Sequence edits to a minibinder against a Xanthomonas Hpt domain-containing protein

The target is an Hpt domain-containing protein from Xanthomonas.

Target sequence: LDMLVNPLPSERLLQAVRRGLARGRYSVAPVGVLDIAASDWDETAALSALNGQQHHLNALRELFLAELPGTRDAVDSALQISDEQALRSHLHRLQASCGFVGAARLAGAVRLLRGDPHSRTARTQFHAAVAALLH

Starting binder sequence: SDYLDAVDEFLRMLLKLADPETAKLLREGRRILAKERPTEADYEELIRLIDRISARMPGVSEKAFENAKRNVREDAQ

A model of the two together, with the target as the first chain:
Amino acid sequence: LDMLVNPLPSERLLQAVRRGLARGRYSVAPVGVLDIAASDWDETAALSALNGQQHHLNALRELFLAELPGTRDAVDSALQISDEQALRSHLHRLQASCGFVGAARLAGAVRLLRGDPHSRTARTQFHAAVAALLH
Amino acid sequence: SDYLDAVDEFLRMLLKLADPETAKLLREGRRILAKERPTEADYEELIRLIDRISARMPGVSEKAFENAKRNVREDAQ
């Protein structure tokens, strides 16, 4: 569902990796792989979902940022008490809103956390992505 | 369900952008989404509501609304 209003940002990354592997066995990644790491905000994808309406995007991002600390706390609470259903619901909703407002780095961190909720790396990346937006 | 949670979040965010008449449709859709056990008629009504909302909100892309309907249909199966 995180693709509801946002194209998959990793499609271009996967195509680049496939081209690099086809060229040889050396471990050098394609030049563009590091440069296409998810940004805090993906302006192009978010505006596309809103047919270019910048003021709509501004309004949705304001709402998203106002709610983000509470959402972070709800995710942390669900992890701490092992409430798998609450965690799943919070992360699915957050993934959808990230896609809509273009919070690409946080969307990636949410995907990692959904796939492995007990990973220290996933939790650290989740908190770092939230902090970057709230600075 | 996961599918319906995502649709509900989408409609909730659209409330920020909607005029009062469109907001009525959004809230009705969210009422259906809040049901513990939606019926087949509920799913059909939700699809019709999303189409009506789409027609009233040209500032949101058709792809976004089509994705929302796809999630409703996935949950119905």

All structures and effects on binding described here are computed from models of the complex, not measured.

(1) The mutant carries alanine in place of binder Leu17 and glutamate in place of Ala64. It is predicted to bind far worse. In the parent sequence, Leu17 of helix 1 rests against target His56 and Leu60, while Ala64 of helix 4 has no consistent partner. The mutant cannot be placed reliably on the target. Lost hydrophobic packing is a plausible cause, although the added charge may also matter.

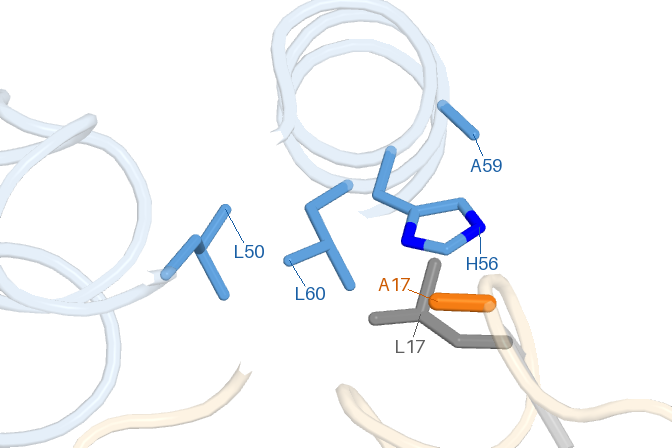
Alanine (orange) in place of binder Leu17 (gray), with target Leu50, His56, Ala59 and Leu60 in blue. Dashes in these pictures mark polar contacts in a single prediction; some don't hold up in repeat predictions, and the text doesn't count them.

(2) With glutamate in place of Arg12 and lysine in place of Asn67 in the binder, predicted affinity is much lower. Arg12, on helix 1, forms a salt bridge with target Glu67; binder Asn67, on helix 4, makes no lasting contact. No dependable binding mode emerges, possibly because the charge reversal turns an attraction into a repulsion.

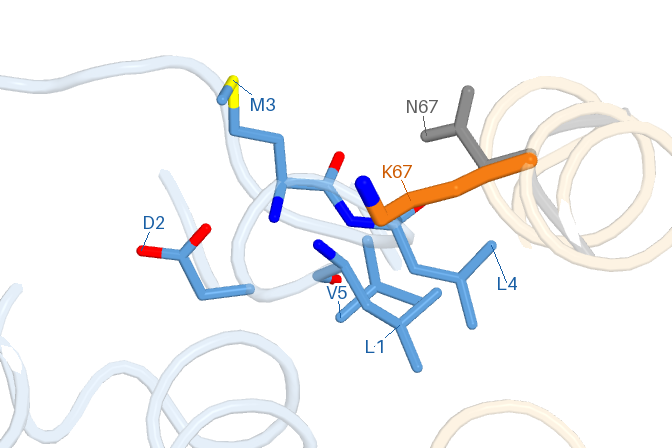
Lysine in place of binder Asn67, overlaid on the parent pose, with target Leu1 through Val5.

(3) Arginine in place of binder Tyr3 and lysine in place of Ser61 are together predicted to be strongly deleterious. Neither residue at position 3 of helix 1 engages the target consistently. In the loop, Lys61 retains the serine's packing and backbone hydrogen bond with target Ala49 and adds a hydrogen bond to Ser48. These contacts do not explain the loss.

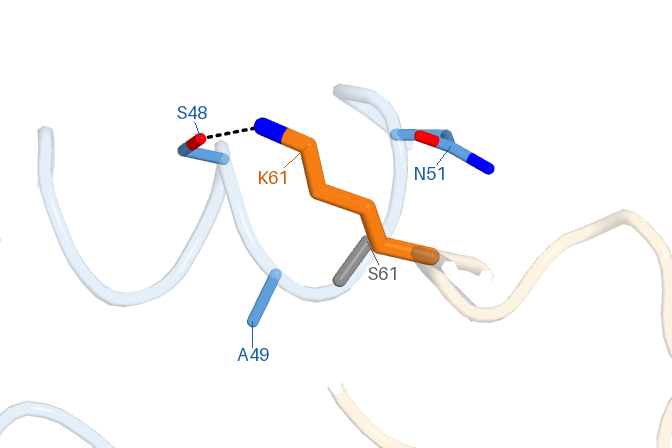
Lysine in place of binder Ser61, with target Ser48, Ala49 and Asn51.

(4) Glutamate in place of both Asp5 and Ala6, on binder helix 1, is predicted to be neutral. Glu5 keeps the hydrogen bond to target Ser89 and exchanges the Arg93 salt bridge for packing against both residues and a hydrogen bond to His92. Position 6 only grazes the target either way. Elsewhere, binder Lys16 gains a contact while Asp2 and Leu14 lose packing, so the changes may cancel. The edits are not retained.

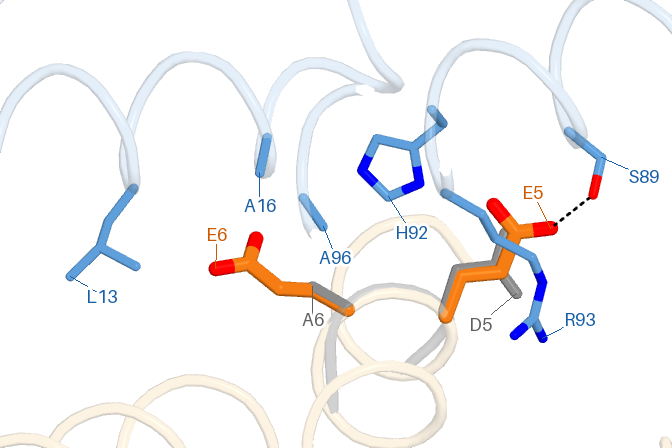
Glutamate in place of binder Asp5 and Ala6, with the parent overlaid on the mutant pose and target Ser89, His92, Arg93 and Ala96 shown.

(5) This mutant has phenylalanine in place of binder Leu17 and arginine in place of Pro58. Computed binding goes down sharply. The parent sequence sets Leu17 against target His56 and Leu60, and the backbone of loop residue Pro58 hydrogen-bonds to target Asn51. The mutant's position is uncertain; the aromatic ring may fit poorly, or the loop may need proline's rigidity.

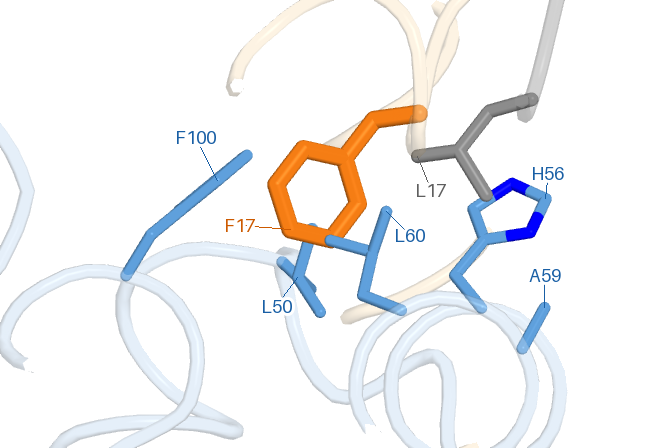
Phenylalanine in place of binder Leu17, overlaid on the parent pose, with target His56, Ala59 and Leu60.

(6) With alanine in place of binder Glu9 and leucine in place of Phe10, the mutant is expected to be a much weaker binder. On helix 1, Glu9 lies against target Arg93, Ala96 and Ser97, forming a salt bridge with the arginine, while Phe10 meets target Phe100. Shrinking both side chains leaves no reliable complex, perhaps because too much packing is removed.

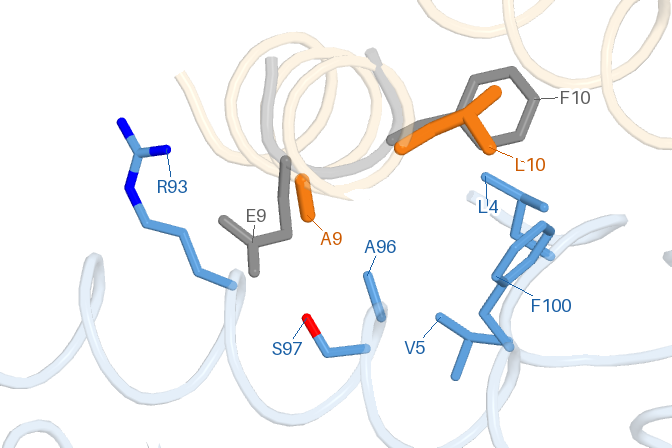
Alanine and leucine in place of binder Glu9 and Phe10, with target Arg93, Ala96, Ser97 and Phe100.

(7) Leucine in place of binder Phe10, now as the only edit, is predicted to be deleterious. Leucine still touches target Phe100, which suggests that hydrophobicity is only part of the requirement: a broad aromatic ring probably complements the target's ring better than a branched aliphatic group does.

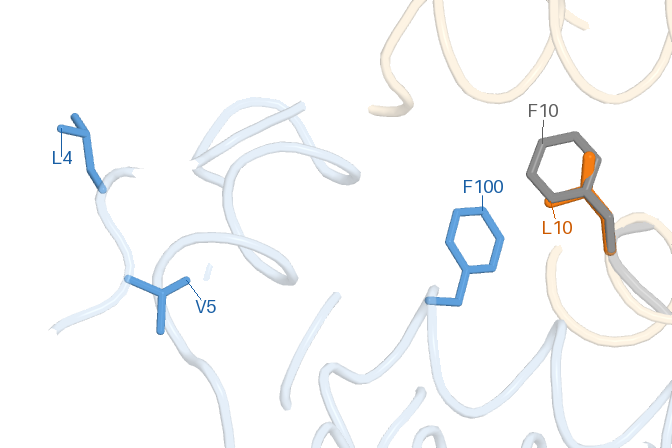
Leucine in place of binder Phe10, with target Leu4, Val5 and Phe100.

(8) Proline in place of binder Ala64 is predicted to be beneficial. Whereas alanine has no consistent contact, proline packs against target Ala49. Its ring plausibly extends the nonpolar interface and may also stiffen the backbone of helix 4 near the loop. This mutant becomes the parent sequence.

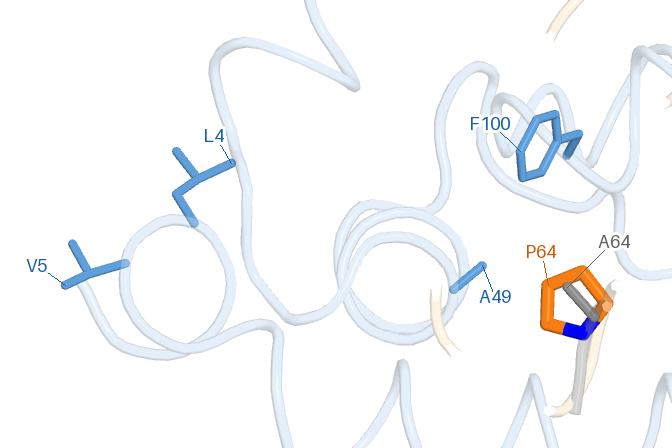
Proline in place of binder Ala64, with target Ala49 and Phe100.

(9) With glutamate in place of binder Asp8 and alanine in place of Glu9, predicted affinity is much lower. Both helix 1 positions still touch target Arg93, but both lose their salt bridges to it, and Ala9 no longer reaches target Ala96 or Ser97. Binder Leu14 also leaves target Phe100. Extra packing by binder Asp5 and Met13 apparently cannot compensate.

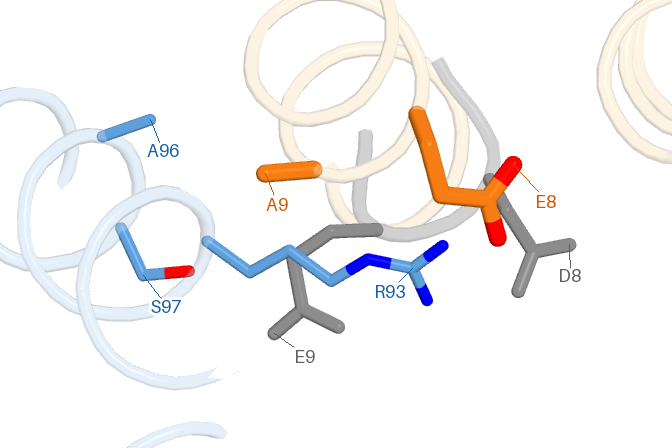
Glutamate and alanine in place of binder Asp8 and Glu9, with target Arg93, Ala96 and Ser97.

(10) The mutant has histidine in place of binder Asp2 and arginine in place of Glu9. It is predicted to bind far worse. In the parent sequence, Asp2 of helix 1 pairs with target Arg88 and hydrogen-bonds to His92, while Glu9 pairs with target Arg93. No convincing pose remains, consistent with removing acids from beside a basic surface and introducing a positive charge.

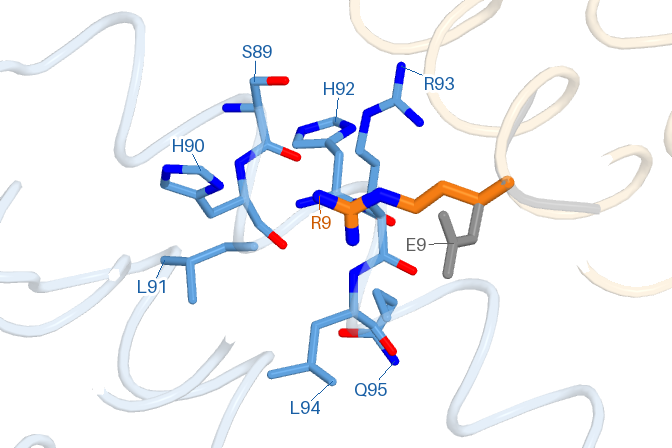
Arginine in place of binder Glu9, overlaid on the parent pose, with target Ser89 through Gln95.

(11) With leucine in place of Val60 in the binder loop, computed binding goes down sharply. Valine only brushes target Ala49, Leu50, Asn51 and Phe100. Leucine packs against Leu50, and the loop forms new backbone hydrogen bonds to target Asn51 and Gln53. However, binder Pro58 and Ser61 each lose a hydrogen bond, and Pro64 leaves target Ala49. The larger side chain appears to disturb how the loop sits.

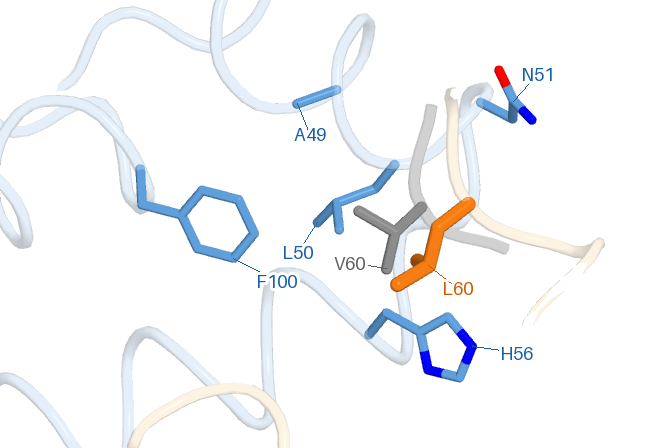
Leucine in place of binder Val60, with target Ala49, Leu50, Asn51 and Phe100.

(12) Threonine in place of binder Asp2 is combined with phenylalanine in place of Tyr3. Predicted affinity is higher. Thr2 still packs against target His92 but gives up the hydrogen bond to it and the contacts with Arg88. Position 3 remains without a regular partner, and binder Asp5 gains packing against target Arg93. The contacts offer no clear explanation. Both edits enter the parent sequence.

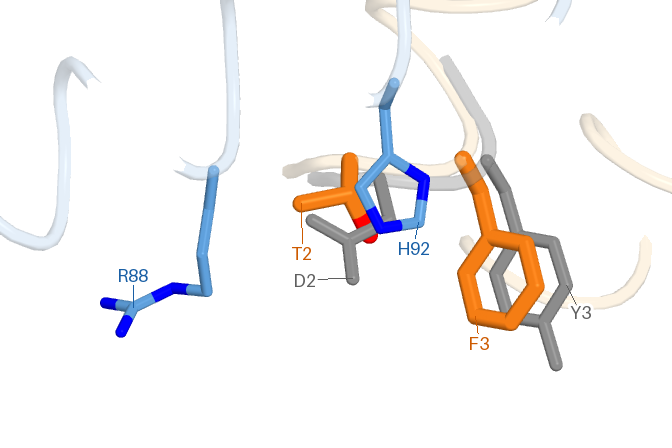
Threonine and phenylalanine in place of binder Asp2 and Tyr3, with target Arg88 and His92.

(13) Lysine in place of binder Glu9 is predicted to be strongly deleterious. Glu9 lies near both the like-charged target Glu67 and its salt-bridge partner, target Arg93. The mutant has no well-defined placement, suggesting that repulsion from Arg93 outweighs any attraction between lysine and Glu67.

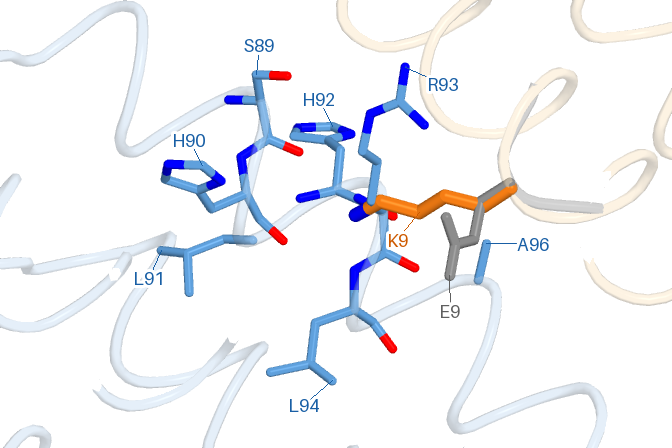
Lysine in place of binder Glu9, overlaid on the parent pose, with target His92, Arg93 and Ala96.

(14) With tyrosine in place of binder Thr2 and glutamine in place of Glu9, the mutant is expected to be a stronger binder. Tyr2 extends the packing from target His92 to Arg88 and Ser89. Gln9 loses the salt bridge but stays against target Arg93 and Ala96, hydrogen-bonds to Ser97 and removes the like charge near Glu67. Either edit could account for the gain, and both are carried forward.

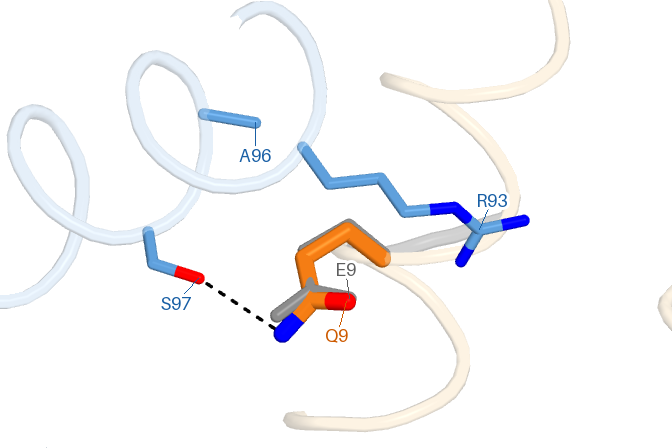
Glutamine in place of binder Glu9, with target Arg93, Ala96 and Ser97.

(15) Aspartate in place of binder Pro58 and asparagine in place of Ser61 are together predicted to be neutral. The loop keeps its backbone hydrogen bonds to target Asn51 and Ala49, and Asn61 trades the serine's additional bond to Ala49 for one to Asn51. Reliance on the backbone may explain this tolerance, and proline seems dispensable at position 58. The parent sequence is unchanged.

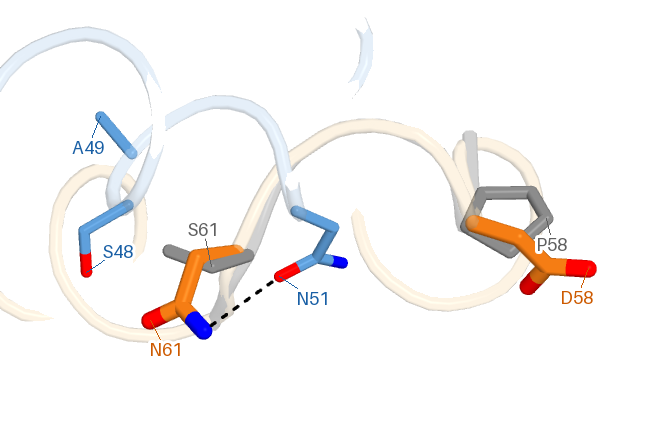
Aspartate and asparagine in place of binder Pro58 and Ser61, with target Ser48, Ala49 and Asn51.

(16) The mutant carries isoleucine in place of binder Ala6 and glycine in place of Pro64. It is predicted to bind far worse. In the parent sequence, Ala6 skims target His92 and Ala96, and Pro64 rests on target Ala49 and Phe100. The modelled complex becomes unreliable. Isoleucine may crowd the interface, while glycine removes both the packing surface and the rigidity of proline.

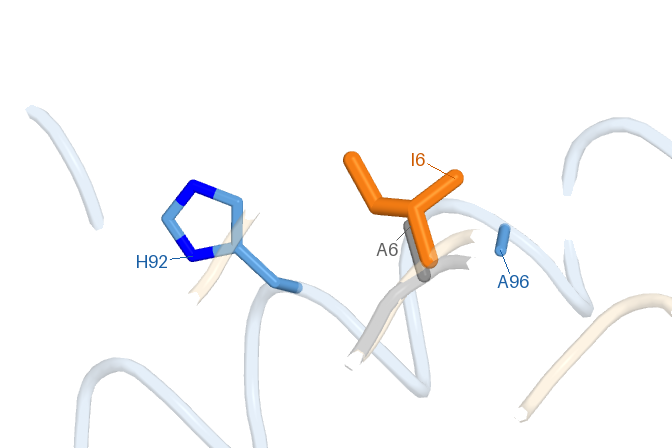
Isoleucine in place of binder Ala6, overlaid on the parent pose, with target His92 and Ala96.

(17) With glutamate in place of binder Asp5 and proline in place of Asp8, computed binding goes down steeply. Both aspartates form salt bridges with target Arg93, and the mutant finds no credible pose. Because Glu5 is tolerated in mutant 4, albeit in another background, the likelier cause is proline, which removes a charge and can distort helix 1.

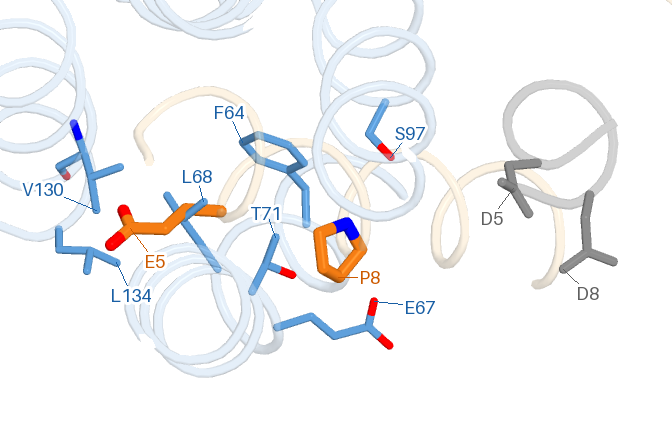
Glutamate and proline in place of binder Asp5 and Asp8, overlaid on the parent pose, with target Phe64, Glu67 and Ser97.

(18) Isoleucine in place of binder Tyr2 accompanies methionine in place of Asp8. Predicted affinity is far lower. Ile2 packs against target His92 and makes a backbone hydrogen bond to it, but misses Arg88 and Ser89. Met8 has no stable contact, and the salt bridges from binder positions 5 and 8 to target Arg93 both disappear. Reduced packing and lost charge pairing may each contribute.

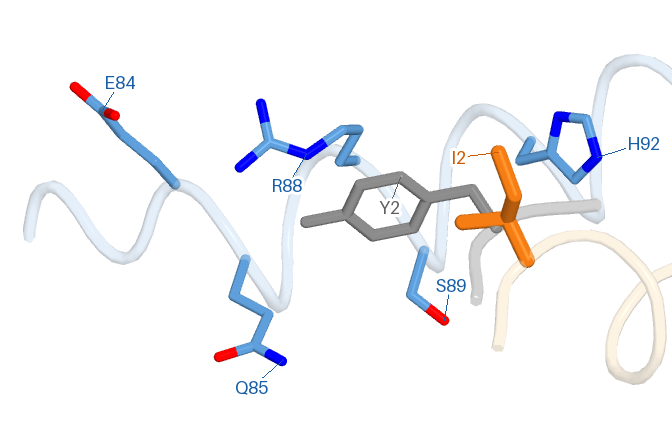
Isoleucine in place of binder Tyr2, with target Arg88, Ser89 and His92.

(19) With glutamate in place of binder Gln9 and isoleucine in place of Pro58, the mutant is expected to be a much weaker binder. In the parent sequence these positions hydrogen-bond to target Ser97 and Asn51, respectively; the mutant cannot be positioned with confidence. Glutamate restores a negative charge near target Glu67, but earlier parent sequences accommodate it, so a poor fit of isoleucine in the loop may contribute.

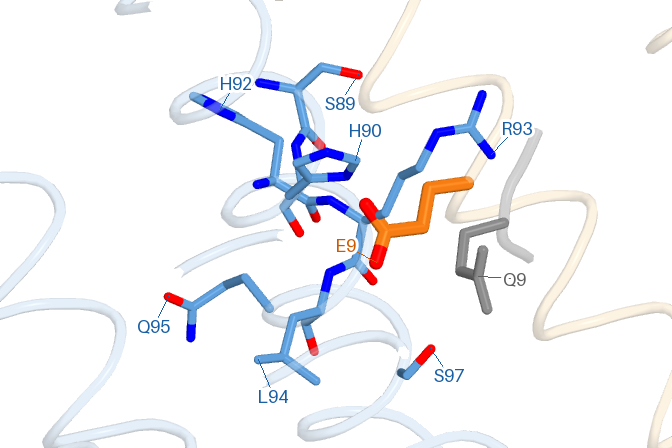
Glutamate in place of binder Gln9, overlaid on the parent pose, with target His92, Arg93 and Ser97.

The best design overall is mutant 14, which is predicted to bind far better than the starting binder and has a confidently modelled interface. It carries tyrosine in place of Asp2, phenylalanine in place of Tyr3, glutamine in place of Glu9 and proline in place of Ala64.

Final binder sequence: SYFLDAVDQFLRMLLKLADPETAKLLREGRRILAKERPTEADYEELIRLIDRISARMPGVSEKPFENAKRNVREDAQ

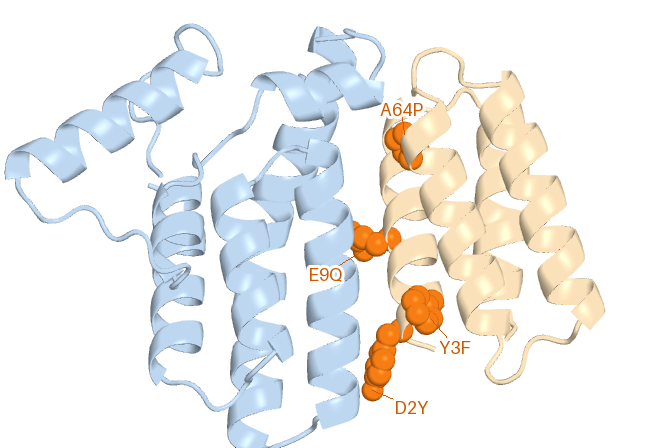
The final complex, with the target in pale blue, the binder in pale orange and side chains that differ from the start as orange spheres.

The predictions favor a binder whose helix 1 matches both a basic and a hydrophobic patch on the target. At the basic patch, aspartates at binder positions 5 and 8 pair with target Arg93. Tyrosine at position 2, covering target Arg88, Ser89 and His92, is favored together with a neutral, polar glutamine at position 9 that reaches target Ser97. Binder Arg12 supplies a positive partner for target Glu67. At the hydrophobic patch, phenylalanine is preferred to leucine at position 10, against target Phe100, while binder Met13, Leu14 and Leu17 cover the surface around target Phe100, Leu60 and His56.

A second contact comes from the backbone of binder residues 58 and 61, which hydrogen-bonds to target Asn51 and Ala49. Here the predictions favor a compact valine at position 60 and proline at position 64. They disfavor a positive charge at position 9 and the bulkier leucine at position 60. On the weaker evidence of paired edits, they also argue against replacing binder Asp8 or Leu17, reversing the charge of Arg12, or putting glycine at position 64.